# Reading substitutions in a minibinder against SecB

The target is preprotein translocase subunit SecB from Peptoniphilaceae.

Target sequence: MEKVKESPFQFGNINIISIDFDCKKMLDKGNHEISIKREVKLFEIDNDIENNKFENRVVLMLEISTENKEAIISASIQGDFKIEGVENARAKVLFQQNAPALLLSYLRPILSVILQKSYFPVDIPFLDFTEPIEKKD

Starting binder sequence: SLVEYRDTLRATIQGQLVEIKQEIEVDLDADDDASAESTTTVTVTLPDGSTVVVKVTVELRVRRSDGVLIILVHERFKINDNN

Predicted starting complex, target first:
Amino acid sequence: MEKVKESPFQFGNINIISIDFDCKKMLDKGNHEISIKREVKLFEIDNDIENNKFENRVVLMLEISTENKEAIISASIQGDFKIEGVENARAKVLFQQNAPALLLSYLRPILSVILQKSYFPVDIPFLDFTEPIEKKD
Amino acid sequence: SLVEYRDTLRATIQGQLVEIKQEIEVDLDADDDASAESTTTVTVTLPDGSTVVVKVTVELRVRRSDGVLIILVHERFKINDNN
């Protein structure tokens, strides 16, 4: 088992692209179905597999809403991430899991303040981003 | 080929942290789009002895388009409490 000491990420150009919130009135009493959508897009900037150097832009979109959209908050954030000195398979996990988690950490405090001051005071859940565990052939 | 993905939802429900894990298999041999869905039901016992039922449906969709990898996770959950 290899040890991971520190994040191998270099990152920059963190930009919130959009934040949208709409909940005009108190929700009806009762239990509501909550929908959470998250979308991760990975765009190659420069991937050099032979030299273990990878640079990708990662875009995270998050949407939290009620089933009828009476309450909805959404946001999109992006960043450029560079990873060196790890093999391709490991780099993919870092781009698919760790980079979106970092981007979410920028969004969370902002979205939390908006929601706590609104008619939709839900907590942003702690989300693990989906990673492949193992391929089956 | 089939790939297994793990999804974890951690949420605070009436002051109690609840962790719900699901494993979802996706066949990535689809040309440009693959998806799968899983549903789990968890019963949470609160400190006062009452129960809350949490139903979580997770849809995972993985697409590849023009060199862009897109991973979409759509979680829907509903909480039913006593009264």

Every structure and binding outcome described here is a computational prediction, not a measurement.

## 1. L69→F/R76→A

The binder substitutions L69→F/R76→A make the modelled interaction much weaker. Both sit on strand 5, where L69 makes a backbone hydrogen bond with target L42 and rests against target Q96, while R76 lies along target E33 and S35. The mutant cannot be placed reliably on the target, so we cannot tell whether the bulkier ring or the shortened side chain is responsible. The starting design remains the incumbent, the best design so far and the parent of the next mutant.

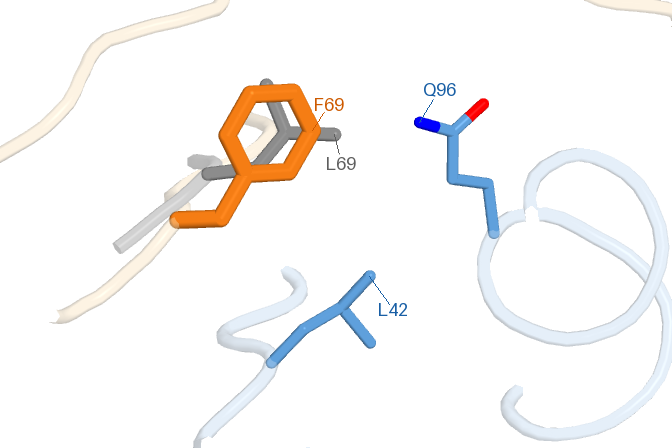
Binder L69→F beside target L42 and Q96, with the old side chain gray, the new one orange and target residues blue. Each close-up shows one of several predicted models, with close polar atoms joined by dashes; only those that persist from model to model count as bonds in the text.

## 2. E4→A/E75→Q

With E4→A/E75→Q, the modelled interaction is essentially unchanged. On binder strand 1, E4 gives up a salt bridge with target K136. On strand 5, Q75 keeps the backbone hydrogen bond to target I36 but lacks the charge to form a salt bridge with target R38. A level result for a pair does not prove each substitution harmless, since one could offset the other. Neither is kept.

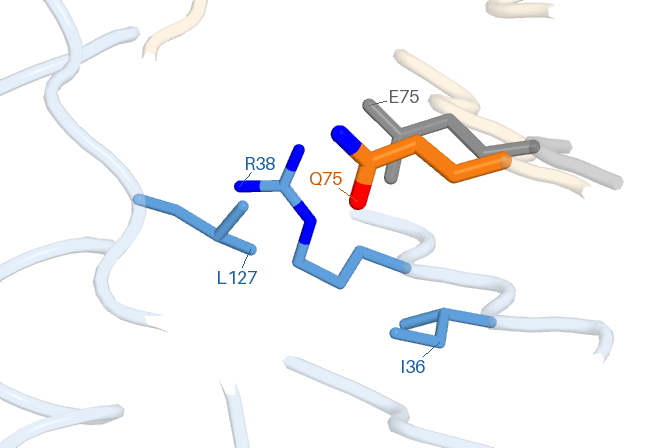
Binder E75→Q near target I36, R38 and L127.

## 3. A11→L

A11→L strengthens the modelled interaction. Neither alanine nor leucine at this strand 1 position touches the target consistently, so the contacts do not explain the gain. Leucine might help the strand settle against the rest of the binder, but that is conjecture. This mutant becomes the incumbent.

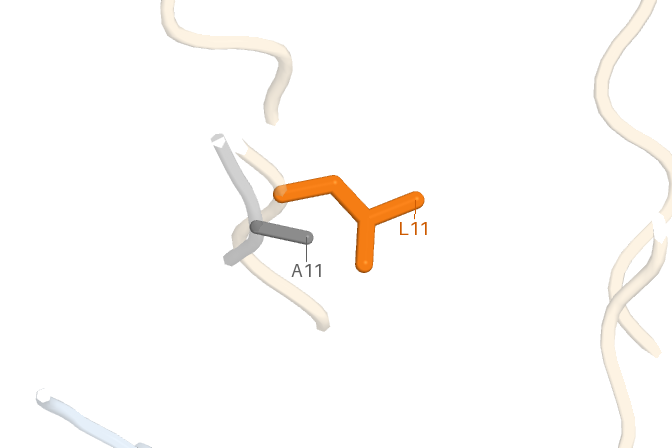
Binder A11→L, with no target residue close enough to be drawn.

## 4. V68→Y/D81→Q

The modelled interaction gets much weaker with V68→Y/D81→Q. Tyrosine on binder strand 5 meets target K41 and F43, just as valine does, and loop residue 81 loses only a glancing contact with target N31. Such small differences do not account for so large a drop. The ring may fit poorly, but its effect cannot be separated from that of the loop substitution. Both are discarded.

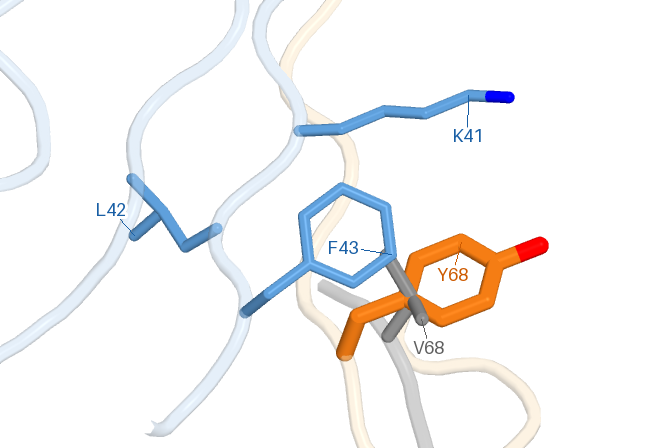
Binder V68→Y beside target K41, L42 and F43.

## 5. Y5→Q/I71→V

Y5→Q/I71→V weakens the modelled interaction. Binder V71 preserves the backbone hydrogen bond with target V40 but, being a carbon smaller than isoleucine, no longer reaches target Q96. On strand 1, Q5 settles against target F129, which tyrosine only brushes. Elsewhere, binder R10 loses its salt bridge with target D128, and binder R76 leaves target E33. Poorer packing at 71 is one possible cause among several. The incumbent stands.

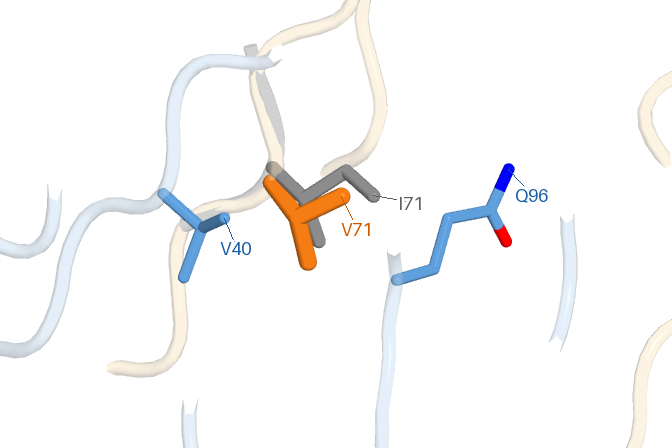
Binder I71→V with target V40 and Q96.

## 6. R6→Y/D7→W

Introducing R6→Y/D7→W into strand 1 gives a weaker modelled interaction. Binder residue 6 lies against target I133 as either arginine or tyrosine. The clearer change is at 7, where aspartate's salt bridge with target R38 gives way to a tryptophan contact with target F129. The added aromatic surface apparently does not repay the removal of the charged side chains, and the pair is dropped.

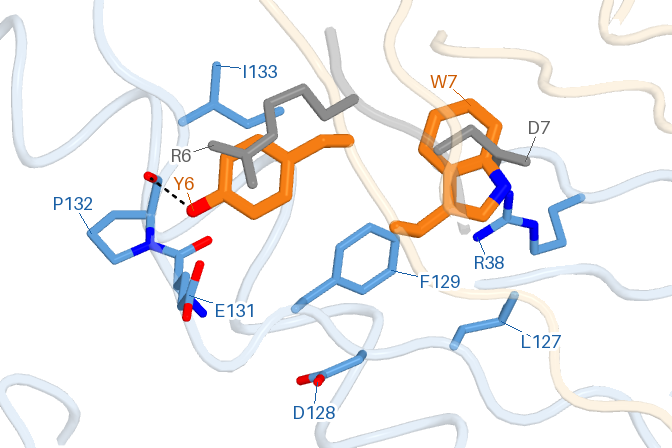
Binder R6→Y/D7→W among target residues including R38, F129 and I133.

## 7. F77→E

On its own, F77→E makes the modelled interaction weaker. Binder F77, on strand 5, bonds through its backbone to target I34 and lays its ring across target I34 and I36. Glutamate retains the I34 contacts but loses I36, and a new hydrogen bond from binder Y5 to target R38 does not make up the difference. A carboxylate is probably a poor cover for these hydrophobic side chains. F77 stays.

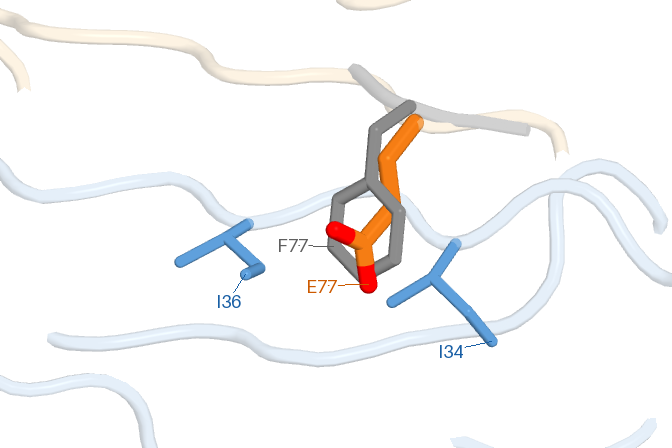
Binder F77→E next to target I34 and I36.

## 8. R10→A

R10→A leaves the modelled interaction about where it was. The binder's arginine forms a salt bridge from strand 1 to target D128, whereas alanine only grazes target P125 and F126. Because the substitution comes alone, we can infer that this bridge adds little net benefit here. Charged pairs often gain little more by meeting than they pay to shed water. The incumbent keeps R10.

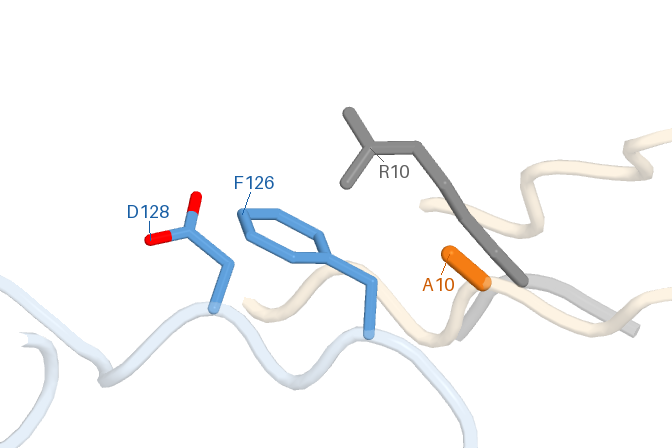
Binder R10→A near target F126 and D128.

## 9. E4→L/F77→D

Under E4→L/F77→D, the modelled interaction becomes far weaker. In the incumbent, binder E4 has a backbone hydrogen bond with target I133, and F77 covers target I34 and I36. The mutant has no dependable bound arrangement to compare. Aspartate is short, charged and poorly suited to strands, so the F77→E result makes it the natural suspect, although E4→L may contribute. Neither is retained.

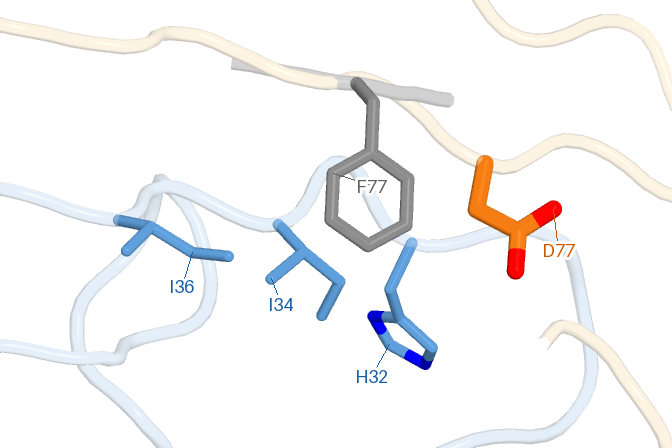
Binder F77→D near target H32, I34 and I36, with the mutant laid onto the earlier design's pose.

## 10. Y5→N/D7→H

The modelled interaction holds roughly steady with Y5→N/D7→H. Binder residue 5 is marginal to the interface before and after. Histidine at 7 merely skims target R38, where aspartate makes a salt bridge, and binder V68 loses contact with target K41. The D7 bridge seems dispensable in this setting, a warning against blaming mutant 6 on its loss alone. The incumbent is unchanged.

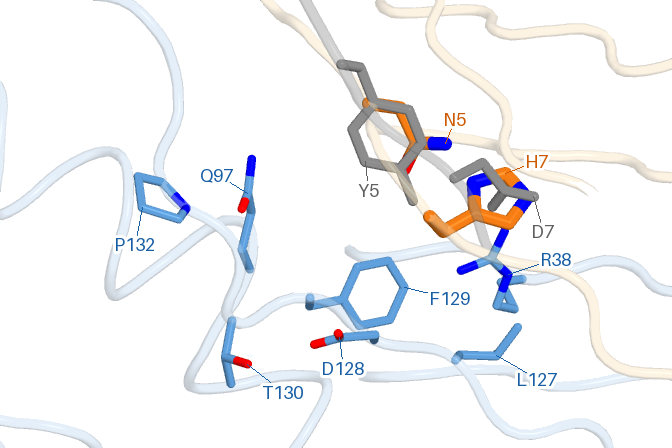
Binder Y5→N/D7→H among target residues including R38, D128 and F129.

## 11. L72→T/K78→I

With L72→T/K78→I, the modelled interaction gets stronger. Both positions are on binder strand 5. Where leucine simply leans on target E39, threonine hydrogen-bonds to it and also contacts target K37. Isoleucine at 78 extends lysine's contact with target E33 to N31 and H32.

A hydroxyl plausibly suits the charged surroundings of 72, and both new residues are β-branched, a shape that favors strands. Their shares of the gain are unknown. Both join L11 in the new incumbent.

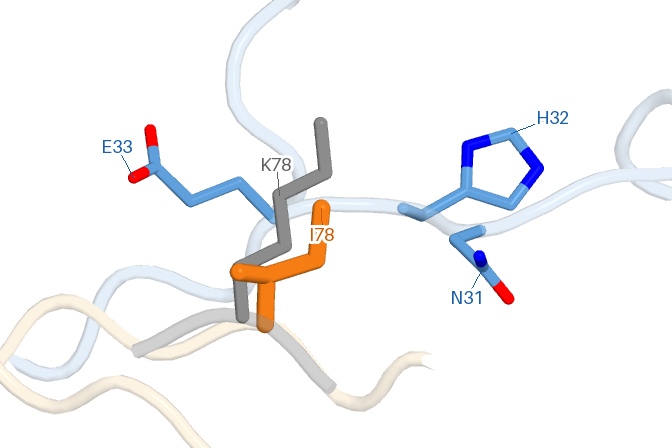
Binder K78→I alongside target N31, H32 and E33.

## 12. E75→Q

Made alone, E75→Q weakens the modelled interaction. The backbone bond to target I36 survives, but the salt bridge to target R38 disappears, as does binder V73's contact with that arginine. Binder R6 and R10 also let go of target I133 and D128, respectively, while binder R76 gains a salt bridge with target E33.

Glutamine is close to glutamate in size, which points to charge as the cause. In mutant 2, the accompanying E4→A or the different parent may have hidden this cost. E75 stays.

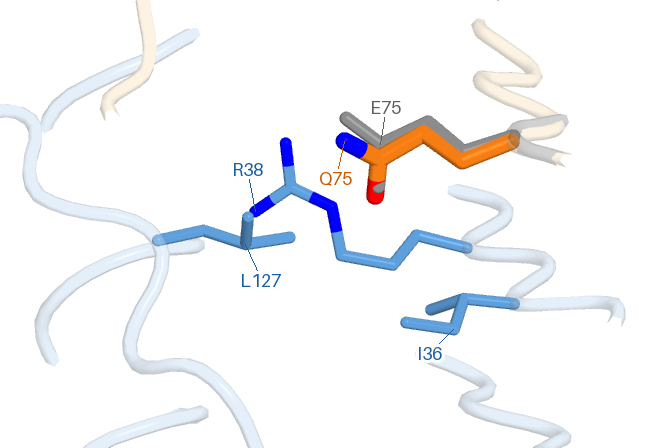
Binder E75→Q with target I36, R38 and L127.

## 13. T72→R/F77→P

A much weaker modelled interaction follows from T72→R/F77→P. No trustworthy complex emerges, so any explanation rests on chemistry. Proline lacks the backbone NH used in strand pairing and cannot match phenylalanine's reach over target I34 and I36. Arginine removes the binder hydroxyl that faces target E39 and puts positive charge near target K37. Either could hurt, and neither is carried forward.

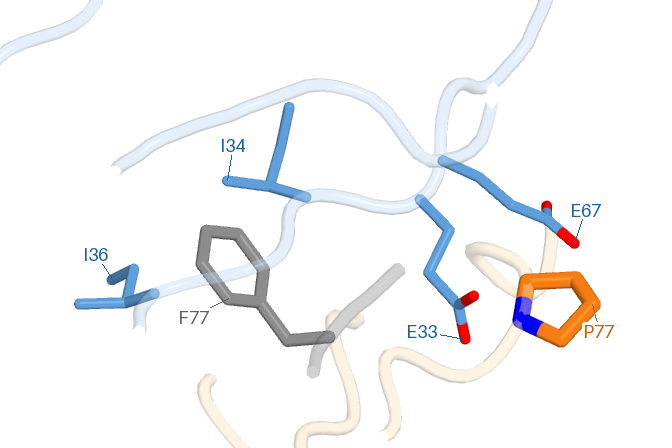
Binder F77→P near target E33, I34 and I36, with the mutant superimposed on the earlier design's pose.

## 14. T8→I/E75→Q

T8→I/E75→Q yields a weaker modelled interaction. On strand 1, binder I8 gains a contact with target I133, and on strand 5, I79 picks up a backbone bond to target H32 and a contact with target I34. However, target R38 again loses its salt bridge with binder residue 75 and its contact with V73, and binder I78 leaves target H32. Mutant 12 suggests that E75→Q could suffice for the decline, leaving the effect of T8→I unresolved. The incumbent stands.

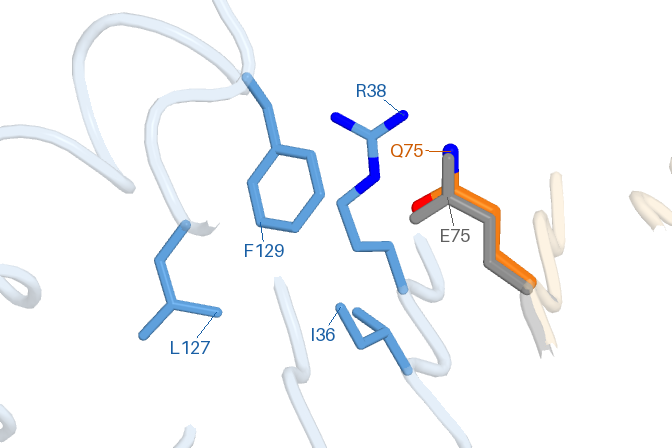
Binder E75→Q amid target I36, R38, L127 and F129.

## 15. R63→H/E75→V

The modelled interaction weakens with R63→H/E75→V. Binder R63, on strand 4, has only a faint contact with target E39 to lose. Valine at 75 maintains the backbone bond to target I36 but cannot pair with the charge of target R38. Binder T72 also loses its hydrogen bond to target E39, and I78 its contact with target H32. A strand-favoring side chain seems no replacement for the acid, though R63→H is not tested separately. Both are set aside.

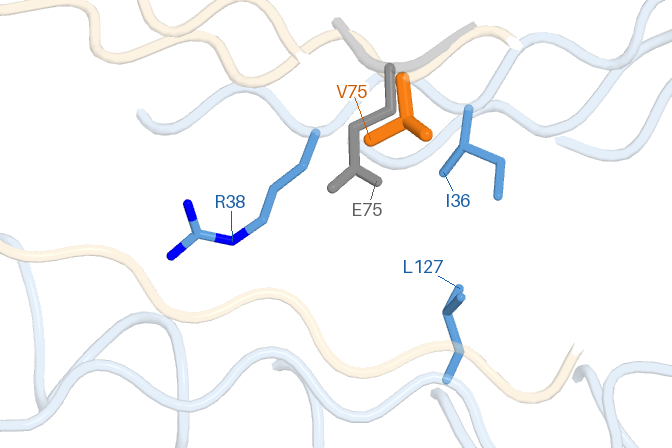
Binder E75→V near target I36, R38 and L127.

## 16. T8→I/D81→L

T8→I/D81→L makes the modelled interaction stronger. Where binder T8 only brushes the target, I8 lies against target D128 and forms a backbone hydrogen bond with it. More of strand 1 engages too: R10 pairs with the backbone of target F126, and L9 and L11 meet target I36. In the binder's loop, L81 replaces aspartate's slight contact with target N31 by nestling against target L27 and H32 and bonding to the backbone of target G30.

Binder R6 and I78 lose contact with target I133 and H32, respectively, but the added backbone pairing and hydrophobic contact probably outweigh this. Neither substitution can take sole credit, and both enter the incumbent.

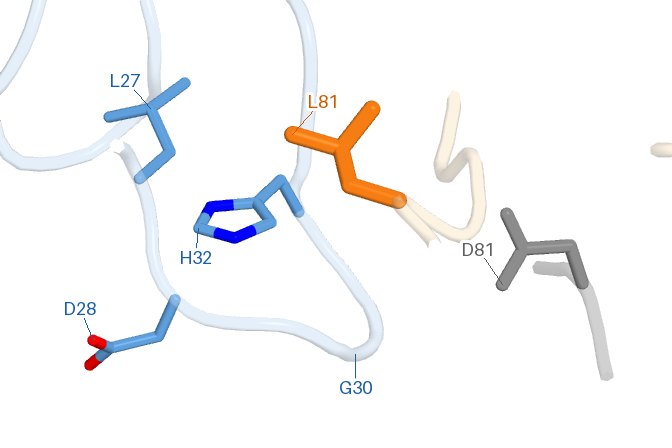
Binder D81→L near target L27, D28, G30 and H32, with the old binder laid onto the new pose.

## 17. L2→I/H74→E

L2→I/H74→E makes no appreciable difference to the modelled interaction. Binder I2, early in strand 1, scarcely reaches target K135. On strand 5, glutamate reproduces histidine's hydrogen bond to target S35 and its contact with target K37, suggesting that 74 accepts more than one polar side chain. Binder R6 and E23 gain contacts with target I133 without evident benefit. The incumbent is retained.

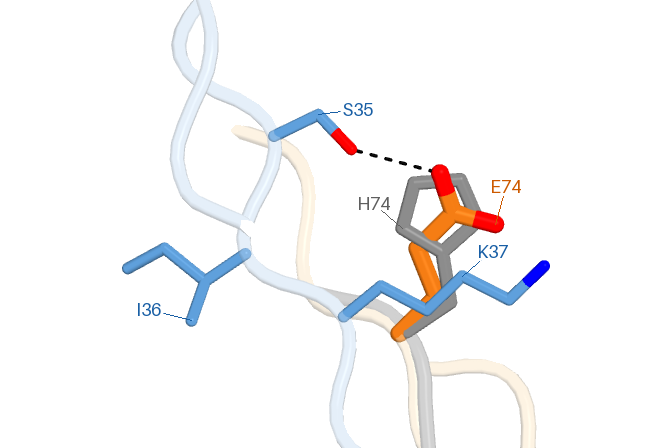
Binder H74→E beside target S35, I36 and K37.

## 18. F77→I

With F77→I, the modelled interaction gets weaker. Isoleucine keeps the backbone bond to target I34 and the contact with target I36, but no longer covers the I34 side chain. Strand 1 also changes: binder I8 loses its backbone bond to target D128, and L9 leaves target I36 and L127, although L11 gains target V122. Hydrophobicity alone appears insufficient at 77, where the broad ring spans both isoleucines. F77 is kept.

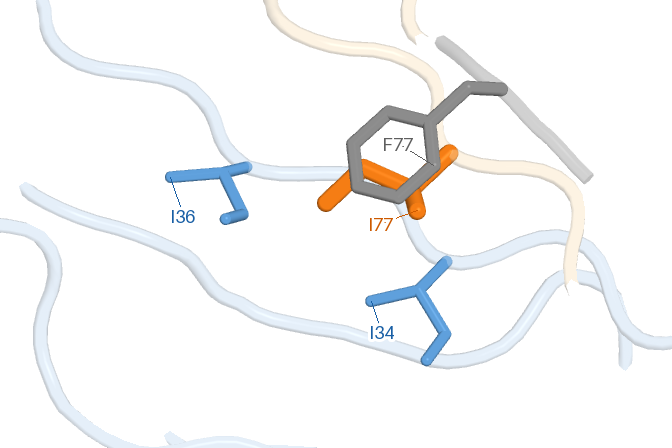
Binder F77→I next to target I34 and I36.

## 19. E4→P/F77→I

E4→P/F77→I weakens the modelled interaction greatly. Binder I77 again fails to cover target I34. Along strand 1, L9 leaves target L127, L11 leaves target I36, and T12 loses its backbone bond to target D123. A new salt bridge from binder D29 to target K92 and a contact from binder N80 to target N31 do not compensate. Residue 4 hardly meets the target in either form, so the larger drop than with F77→I alone may reflect proline disturbing the strand. Neither substitution is adopted.

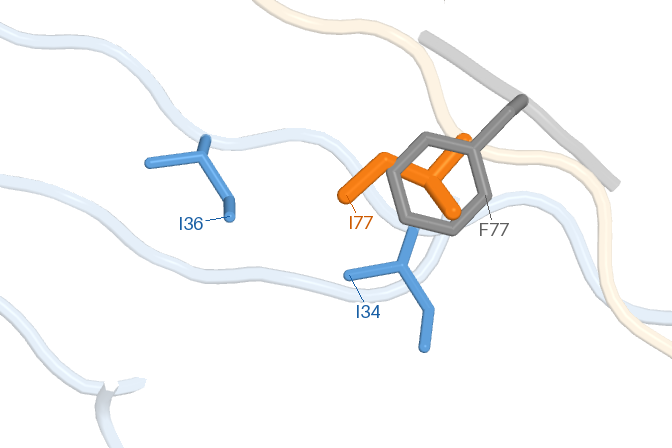
Binder F77→I with target I34 and I36.

## The resulting design

Mutant 16 is the best overall, with a far stronger modelled interaction than the starting design and a confidently predicted interface. It carries T8→I/A11→L/L72→T/K78→I/D81→L.

Final binder sequence: SLVEYRDILRLTIQGQLVEIKQEIEVDLDADDDASAESTTTVTVTLPDGSTVVVKVTVELRVRRSDGVLIITVHERFIINLNN

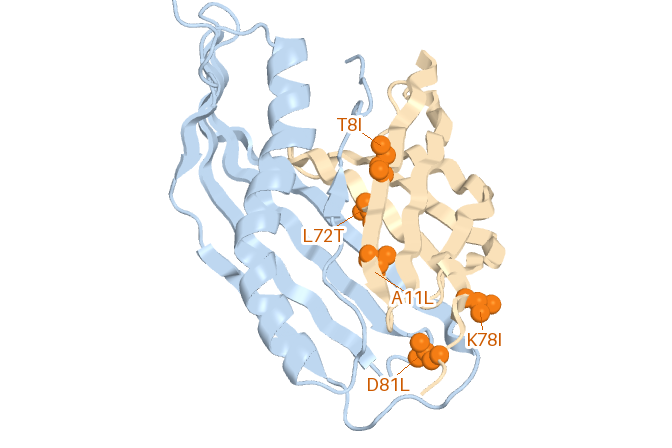
The whole final complex, with the target pale blue, the binder pale orange and side chains that differ from the start shown as orange spheres.

## What this target wants from a binder

The predictions favor backbone pairing along two stretches of the target. Binder strand 5 and the following loop run along target G30 to L42, while strand 1 and its adjoining loop follow target P121 to D128.

The clearest side-chain preferences, each supported by single substitutions, are phenylalanine at binder 77, spanning target I34 and I36, glutamate at 75, pairing with target R38, and leucine over alanine at 11. In the final model, binder L9, L11 and I13 form a hydrophobic row against target I34, I36, V122, P125 and L127.

Paired substitutions add support for β-branched residues at binder 8, 72 and 78, with a hydroxyl at 72 for target E39, and for leucine at 81 against target L27 and H32. They also favor leaving binder V68, L69 and I71 as they are, though none is tested alone. Binder 74 seems to tolerate another polar residue, and the salt bridges from D7 and R10 appear less important than that from E75.

The predictions argue against removing the charge at binder 75, putting an acid or a smaller hydrophobic residue at 77 and, more tentatively, placing proline in either pairing strand or aromatic bulk at 68 and 69.